# Designing a minibinder against an N-acetyltransferase

This site asks a binder to cover nonpolar side chains while satisfying the polar groups around them. A hydrophobic helix face lies near exposed backbone and positively charged side chains, and stripping water from a polar group is costly unless a new partner replaces it. The target is an N-acetyltransferase from the Terrabacteria group, possibly one domain of the full protein.

Target sequence: MEYTYLDHELYIMKEEHHYLLHVTFPLYDTGVVNINHTFVDPSLRGQGVASKMMHETMKFLQSKDLKVVATCPYAVVWLKKHKEYQSMIRQDLMDHLGTECVI

Starting minibinder: QSEIIEEFRNEVDLFADILADDDDDDDDEVEELIIKFMIRFIRRIRSGEDKRRFFELMNRRFNRDIVRKILYAN

Backbone model:
């Protein structure tokens, strides 16, 4: 299956308005996006698909020289575990989001 | 409140996938963070029936020790 890459989202769609996978990362600040929503269709859960989706997302953002903050709980936890992307995380900006999310 | 449960079902399933990915290198900080998010989710649920449904979701996907830690915080 092939990902669709847009400026602020990445997805695989089965049919109109039916996402199999979906990540959104609207602009938060100049050069920084907020990963604020992740979705995996129930039929694909438990197969490592979400983790592959997150790797693909981070590689796409890295290719664009973008940094990240995250407000999506899954993305926060996933990034905490995947320290290879730690240099892309603007932890200083996450403190201003008013959340207890520490990556 | 039913919309909250469906919203959280995606997150519960995805957290369970993180915990199942590699038992050898599971960081206590990762597990603790997941527990903190789960506690925050259940506190947003006002219906006792919906809270029970949420715990049923967690019991299907998380081990007993994790679920117990979430229950003790509640």
């Amino acid at each position: 299956m092939e990902y669709t890459y847009l400026d602020h989202e990445l997805y695989i769609m089965k049919e109109e308005h039916h996402y199999l996978l979906h990540v959104t990362f609207p602009l938060y600040d100049t050069g920084v996006v907020n990963i604020n929503h992740t979705f995996v269709d129930p039929s694909l859960r438990g197969q490592g698909v979400a983790s592959k989706m997150m790797h693909e997302t981070m590689k796409f953002l890295q290719s664009k020289d973008l940094k990240v903050v995250a407000t999506c709980p899954y993305a926060v936890v996933w990034l905490k575990k995947h320290k290879e992307y730690q240099s892309m995380i603007r932890q200083d900006l996450m403190d201003h989001l008013g959340t207890e999310c520490v990556i | 409140q039913s919309e909250i449960i469906e919203e959280f079902r995606n997150e519960v399933d995805l957290f369970a996938d993180i915990l199942a990915d590699d038992d050898d290198d599971d960081d206590d900080e990762v597990e603790e963070l997941i527990i903190k998010f789960m506690i925050r989710f259940i506190r947003r649920i006002r219906s006792g029936e919906d809270k029970r449904r949420f715990f049923e979701l967690m019991n299907r996907r998380f081990n007993r020790d994790i679920v117990r830690k979430i229950l003790y915080a509640n």

All structures and binding effects here are model predictions, not experimental findings. The 74-residue binder meets the target with its first two helices and the loop between them. Mutations always refer to the binder, and each mutant is built on and compared with the incumbent, the best design so far.

## Mutant 1

D26E + F41A is predicted to leave binding about unchanged. Lengthening D26 in the loop loses its salt bridge to target K81, and truncating F41 in helix 2 removes its packing on target P73. Neither contact appears essential, but the starting design remains the incumbent.

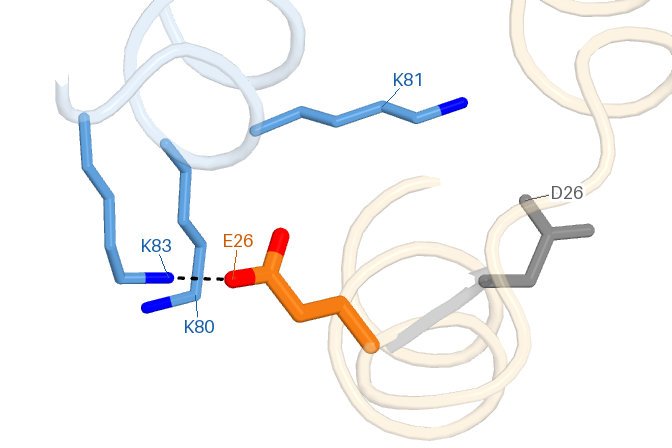
D26E beside target K80, K81 and K83, with the old side chain in gray, the new one in orange and target residues in blue. Dashes in these pictures mark polar contacts in a single prediction; the discussion ignores those that don't recur across predictions.

## Mutant 2

E29Q + L33Y + R40L, all in helix 2, is predicted to diminish binding. Neutral Q29 still rests on target K80 but forms no salt bridge. Y33 gives up target V77 for V102, and L40 settles against target E100. The lost charge pairing and the lost valine contact are both plausible costs.

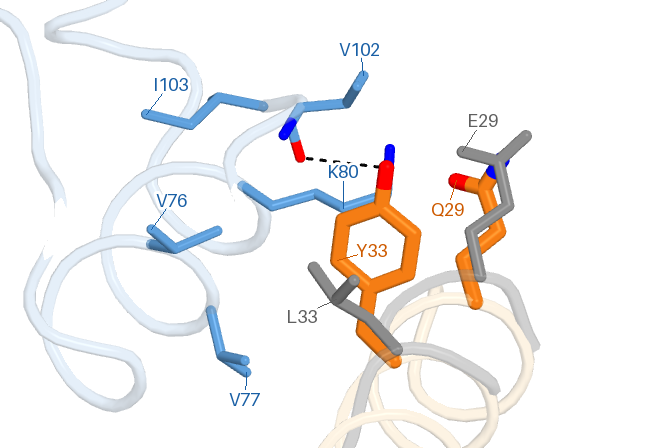
L33Y and E29Q with target V76, V77, K80, V102 and I103.

## Mutant 3

D17F + E29Q + I34L is predicted to diminish binding sharply. The model cannot place this binder reliably, so the new contacts are unknown. In the incumbent, D17 in helix 1 hydrogen-bonds to the backbone of target G46, which phenylalanine's side chain cannot do. The charge pairing with target K80 is also removed, and the helix 2 side chain on target V77 is reshaped.

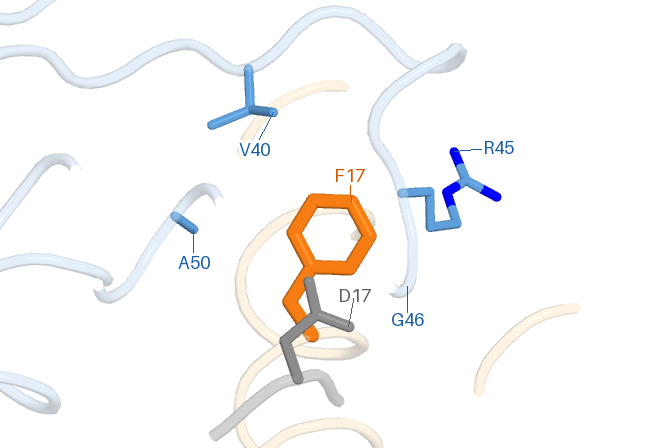
D17F near target V40, R45, G46 and A50.

## Mutant 4

With R9E + N10W + D13E in helix 1, predicted binding holds steady. N10 hydrogen-bonds to target R45 and the backbone of target T38 and V40, whereas W10 only packs against V40 and R45. E13 loses the salt bridge to R45, and position 9 hardly participates. Tryptophan's broad surface may compensate, but the mutant is not kept.

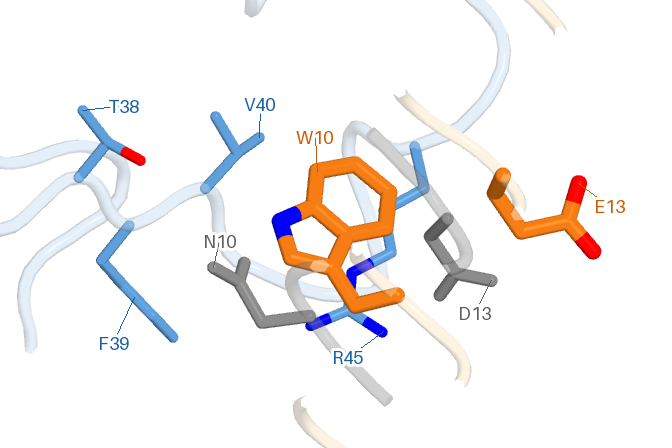
N10W and D13E with target T38, F39, V40 and R45.

## Mutant 5

N10Q + E11Q + V30I is predicted to boost binding. Q10 retains the asparagine's hydrogen bonds. Its helix 1 neighbor Q11 keeps a hydrogen bond to the backbone of target Y74 and adds packing on target P73, while I30 in helix 2 covers target K80 as well as K81.

Extra packing with the polar contacts intact is a plausible explanation, and a neutral amide may be cheaper to bury than a carboxylate. The contributions cannot be separated, and all three mutations enter the new incumbent.

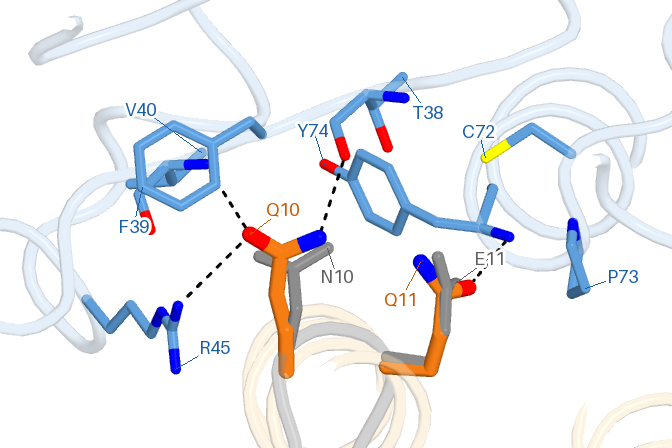
N10Q and E11Q with target T38, F39, V40, R45, C72, P73 and Y74.

## Mutant 6

F15Y + E29Y + I30L brings a steep fall in predicted binding, with no trustworthy model of the complex. The incumbent's F15, in helix 1, lies against target P73, Y74 and V77, where an added hydroxyl might lack room or a partner. Losing the acid that pairs with target K80 could matter just as much.

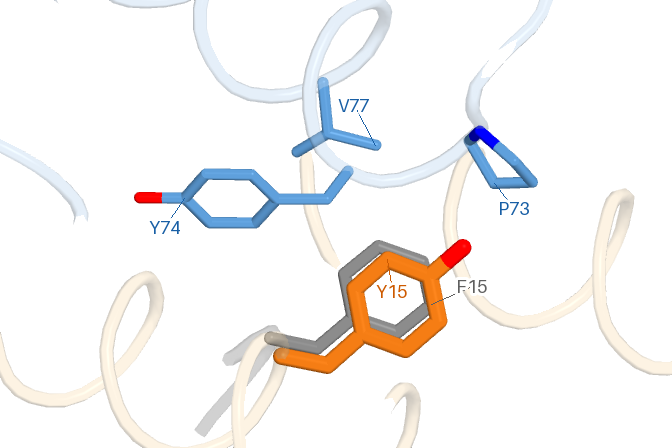
F15Y against target P73, Y74 and V77.

## Mutant 7

Q10N + F15L + F37H has little net effect on predicted binding. N10 makes the same hydrogen bonds as Q10, and L15 touches the same target residues as F15, suggesting that a ring is optional there. In helix 2, binder H37 keeps target P73 and V76 but loses V77. New hydrogen bonds from binder Q11 to target T38 may offset this, and the incumbent stays.

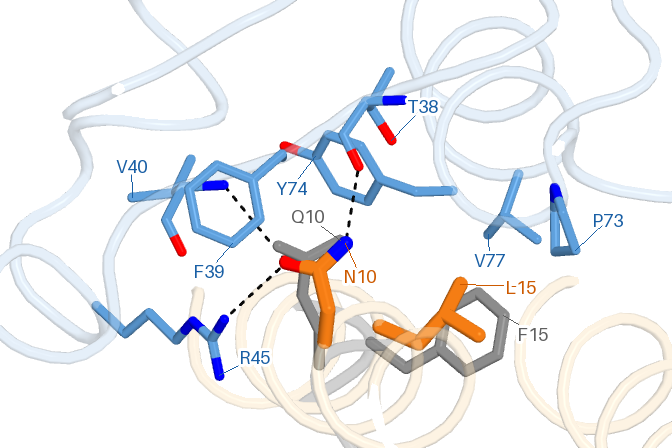
Q10N and F15L with target T38, F39, V40, R45, P73, Y74 and V77.

## Mutant 8

I18N + E29L is predicted to diminish binding greatly, and no dependable binding mode emerges. I18, in helix 1, normally nestles against target Y74, V77 and W78, a poor setting for a small polar amide. Leucine at 29 cannot form the salt bridge to target K80, so either mutation could be responsible.

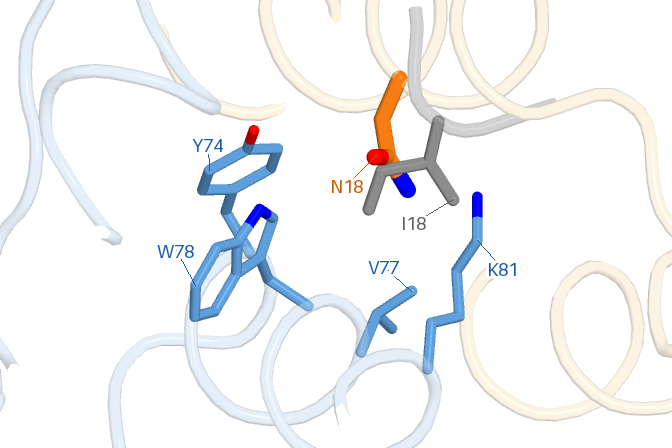
I18N beside target Y74, V77, W78 and K81.

## Mutant 9

For L14Q + E29A + I30L, the prediction is diminished binding. In helix 1, Q14 keeps target Y74 but loses V40. A29 only grazes target K80, while L30 preserves the isoleucine's contacts. Binder Q11 and D17 also lose their hydrogen bonds to the target backbone, which suggests that helix 1 sits less snugly.

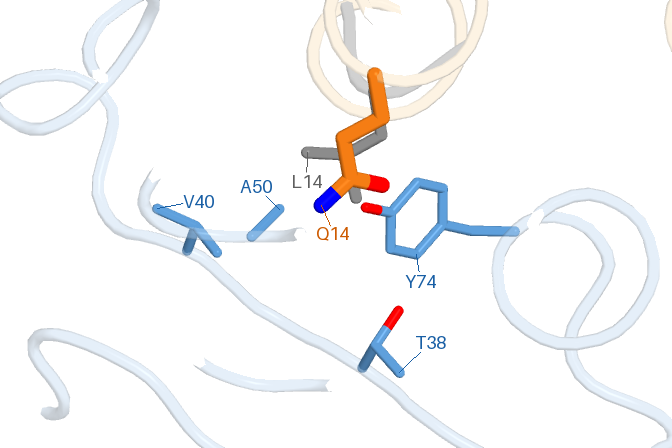
L14Q among target T38, V40, A50 and Y74.

## Mutant 10

L14A + F15M + D17Y is predicted to diminish binding. A14 no longer reaches target V40, although M15 retains the phenylalanine's partners. Y17 lies along target G46, Q47 and G48 without the aspartate's hydrogen bond, and binder I18 loses its backbone hydrogen bond to target K81. The new packing apparently cannot repay these losses.

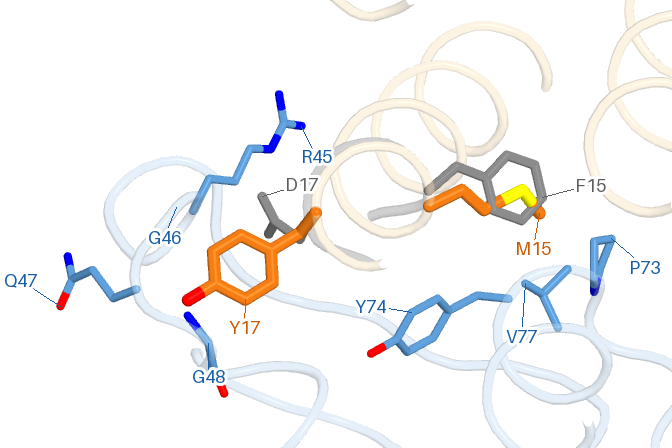
F15M and D17Y with target R45, G46, Q47, G48, P73, Y74 and V77.

## Mutant 11

F8H + I18A also lowers predicted binding. A18 keeps the backbone hydrogen bond to target K81 but loses all packing on target Y74, V77 and W78. Together with mutant 8, this suggests a need for nonpolar bulk at 18. However, H8 in helix 1 loses the phenylalanine's contact with target I103, which may share the blame.

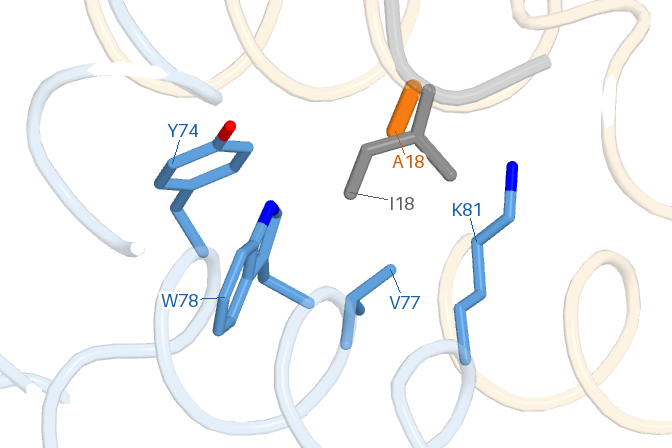
I18A facing target Y74, V77, W78 and K81.

## Mutant 12

I4L + D17E is predicted to boost binding. With an extra methylene, E17 packs on target G46 while keeping the hydrogen bond to its backbone. Early in helix 1, I4 only brushes target I103, and L4 makes no lasting contact. The contacts point toward D17E, though it is not tested alone, and both mutations carry forward into the new incumbent.

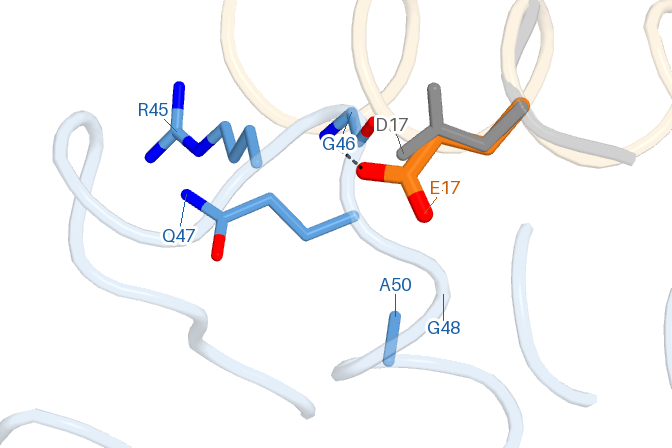
D17E beside target R45, G46, Q47, G48 and A50.

## Mutant 13

E3R + E7A leaves predicted binding roughly level. Both positions lie in helix 1 at the edge of the interface, where A7 now packs on target I103 and R3 skims it. Binder D26 gains a salt bridge to target K83 as Q10 loses its hydrogen bond to target R45. These changes may cancel, and the incumbent stands.

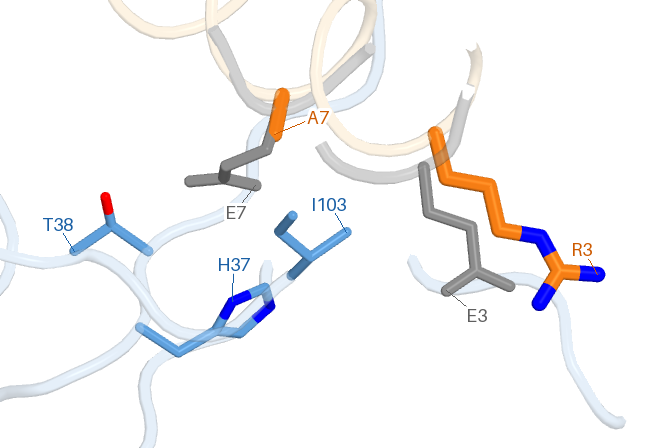
E7A and E3R near target H37, T38 and I103.

## Mutant 14

Binding is predicted to diminish with E7Q + Q10E + E17L. Q7 reaches target I103, but E10 loses the glutamine's hydrogen bonds and keeps only packing on target F39. Unlike an amide, a carboxylate cannot donate to a backbone carbonyl, which may explain this. L17 exchanges the hydrogen bond to target G46 for packing on target R45, and binder D21 loses its salt bridge to target K81.

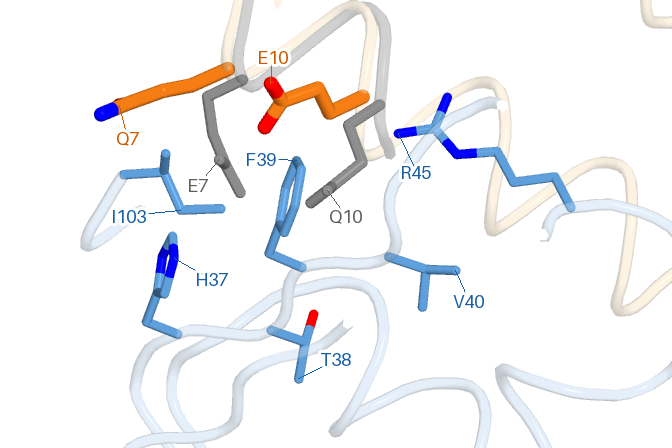
Q10E and E7Q with target H37, T38, F39, V40, R45 and I103.

## Mutant 15

E6A + Q10N + F37H is predicted to diminish binding. Position 6 in helix 1 has no stable target contact before or after, and N10 preserves the hydrogen bonds. Binder H37 holds target P73 and gains T99 but loses V76 and V77. That loss is a possible cause, yet mutant 7 tolerates Q10N + F37H, so the effect may depend on the surrounding residues.

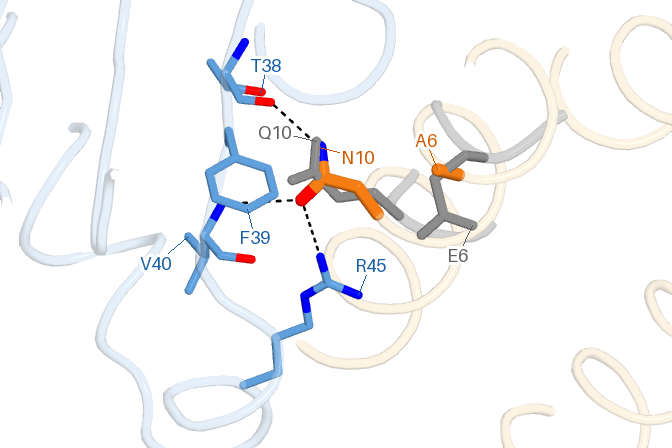
Q10N and E6A near target T38, F39, V40 and R45.

## Mutant 16

E3R + I42M makes no appreciable difference to predicted binding. Neither position 3 nor position 42, in helix 2, engages the target consistently with either side chain. The incumbent is retained.

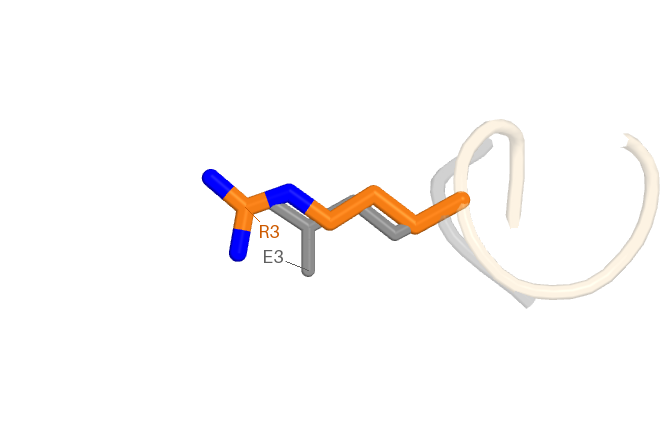
E3R, with no target residue close enough to be drawn.

## Mutant 17

Under E3R + D21E, predicted binding stays much the same. R3 again has no steady partner. In the loop, E21 swaps the aspartate's packing and salt bridge with target K81 for a hydrogen bond to target S51. The trade appears even, and the mutations are not adopted.

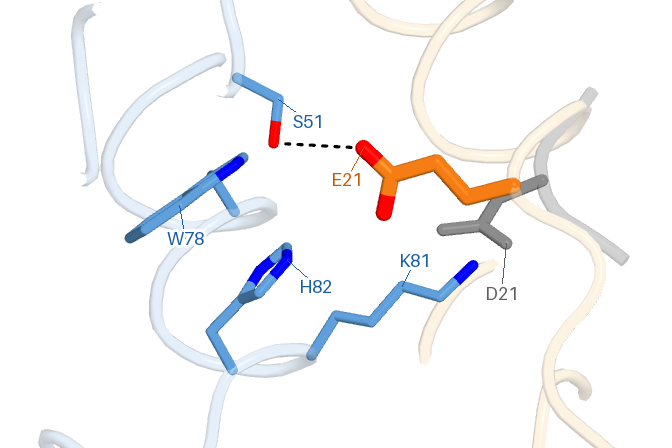
D21E with target S51, W78, K81 and H82.

## The resulting design

The best design overall is mutant 12, which carries I4L + N10Q + E11Q + D17E + V30I. It has a confidently modelled interface and is predicted to bind better than the start.

Final sequence: QSELIEEFRQQVDLFAEILADDDDDDDDEIEELIIKFMIRFIRRIRSGEDKRRFFELMNRRFNRDIVRKILYAN

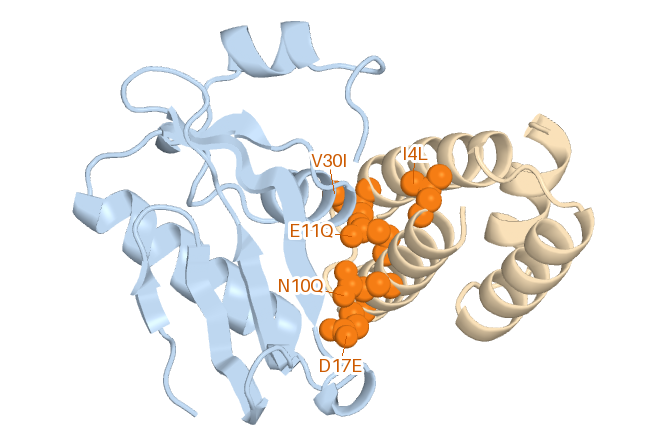
The final complex, with the target in pale blue, the binder in pale orange and side chains that differ from the start as orange spheres.

## What this target wants

The predictions favor a nonpolar core against target V40, P73, Y74, V77 and W78, supplied by binder L14, F15 and I18 and supported by L33, I34 and F37. Leucine can serve at 15, but mutants that shrink 14 or 18 or make them polar all fare worse. Histidine at 37 gives mixed results.

Around that core, the predictions favor side chains that hydrogen-bond to the target backbone: glutamine at 10 for T38 and V40, glutamine at 11 for Y74, and glutamate at 17 for G46. Asparagine makes the same bonds at 10, and tryptophan is tolerated there in one combination. Glutamate at 10 and hydrophobic residues at 17 appear only in poorer mutants.

At target K80 and K81, the favored arrangement is isoleucine at binder position 30 along the lysine side chains, with glutamate at 29 pairing with K80. Every mutant lacking E29 has diminished predicted binding, whereas the salt bridges from binder 13, 21 and 26 look more dispensable. Since mutations always come in groups, these preferences are inferences. They favor modest extensions that add packing while keeping existing hydrogen bonds, and they caution against removing E29 or thinning the nonpolar core.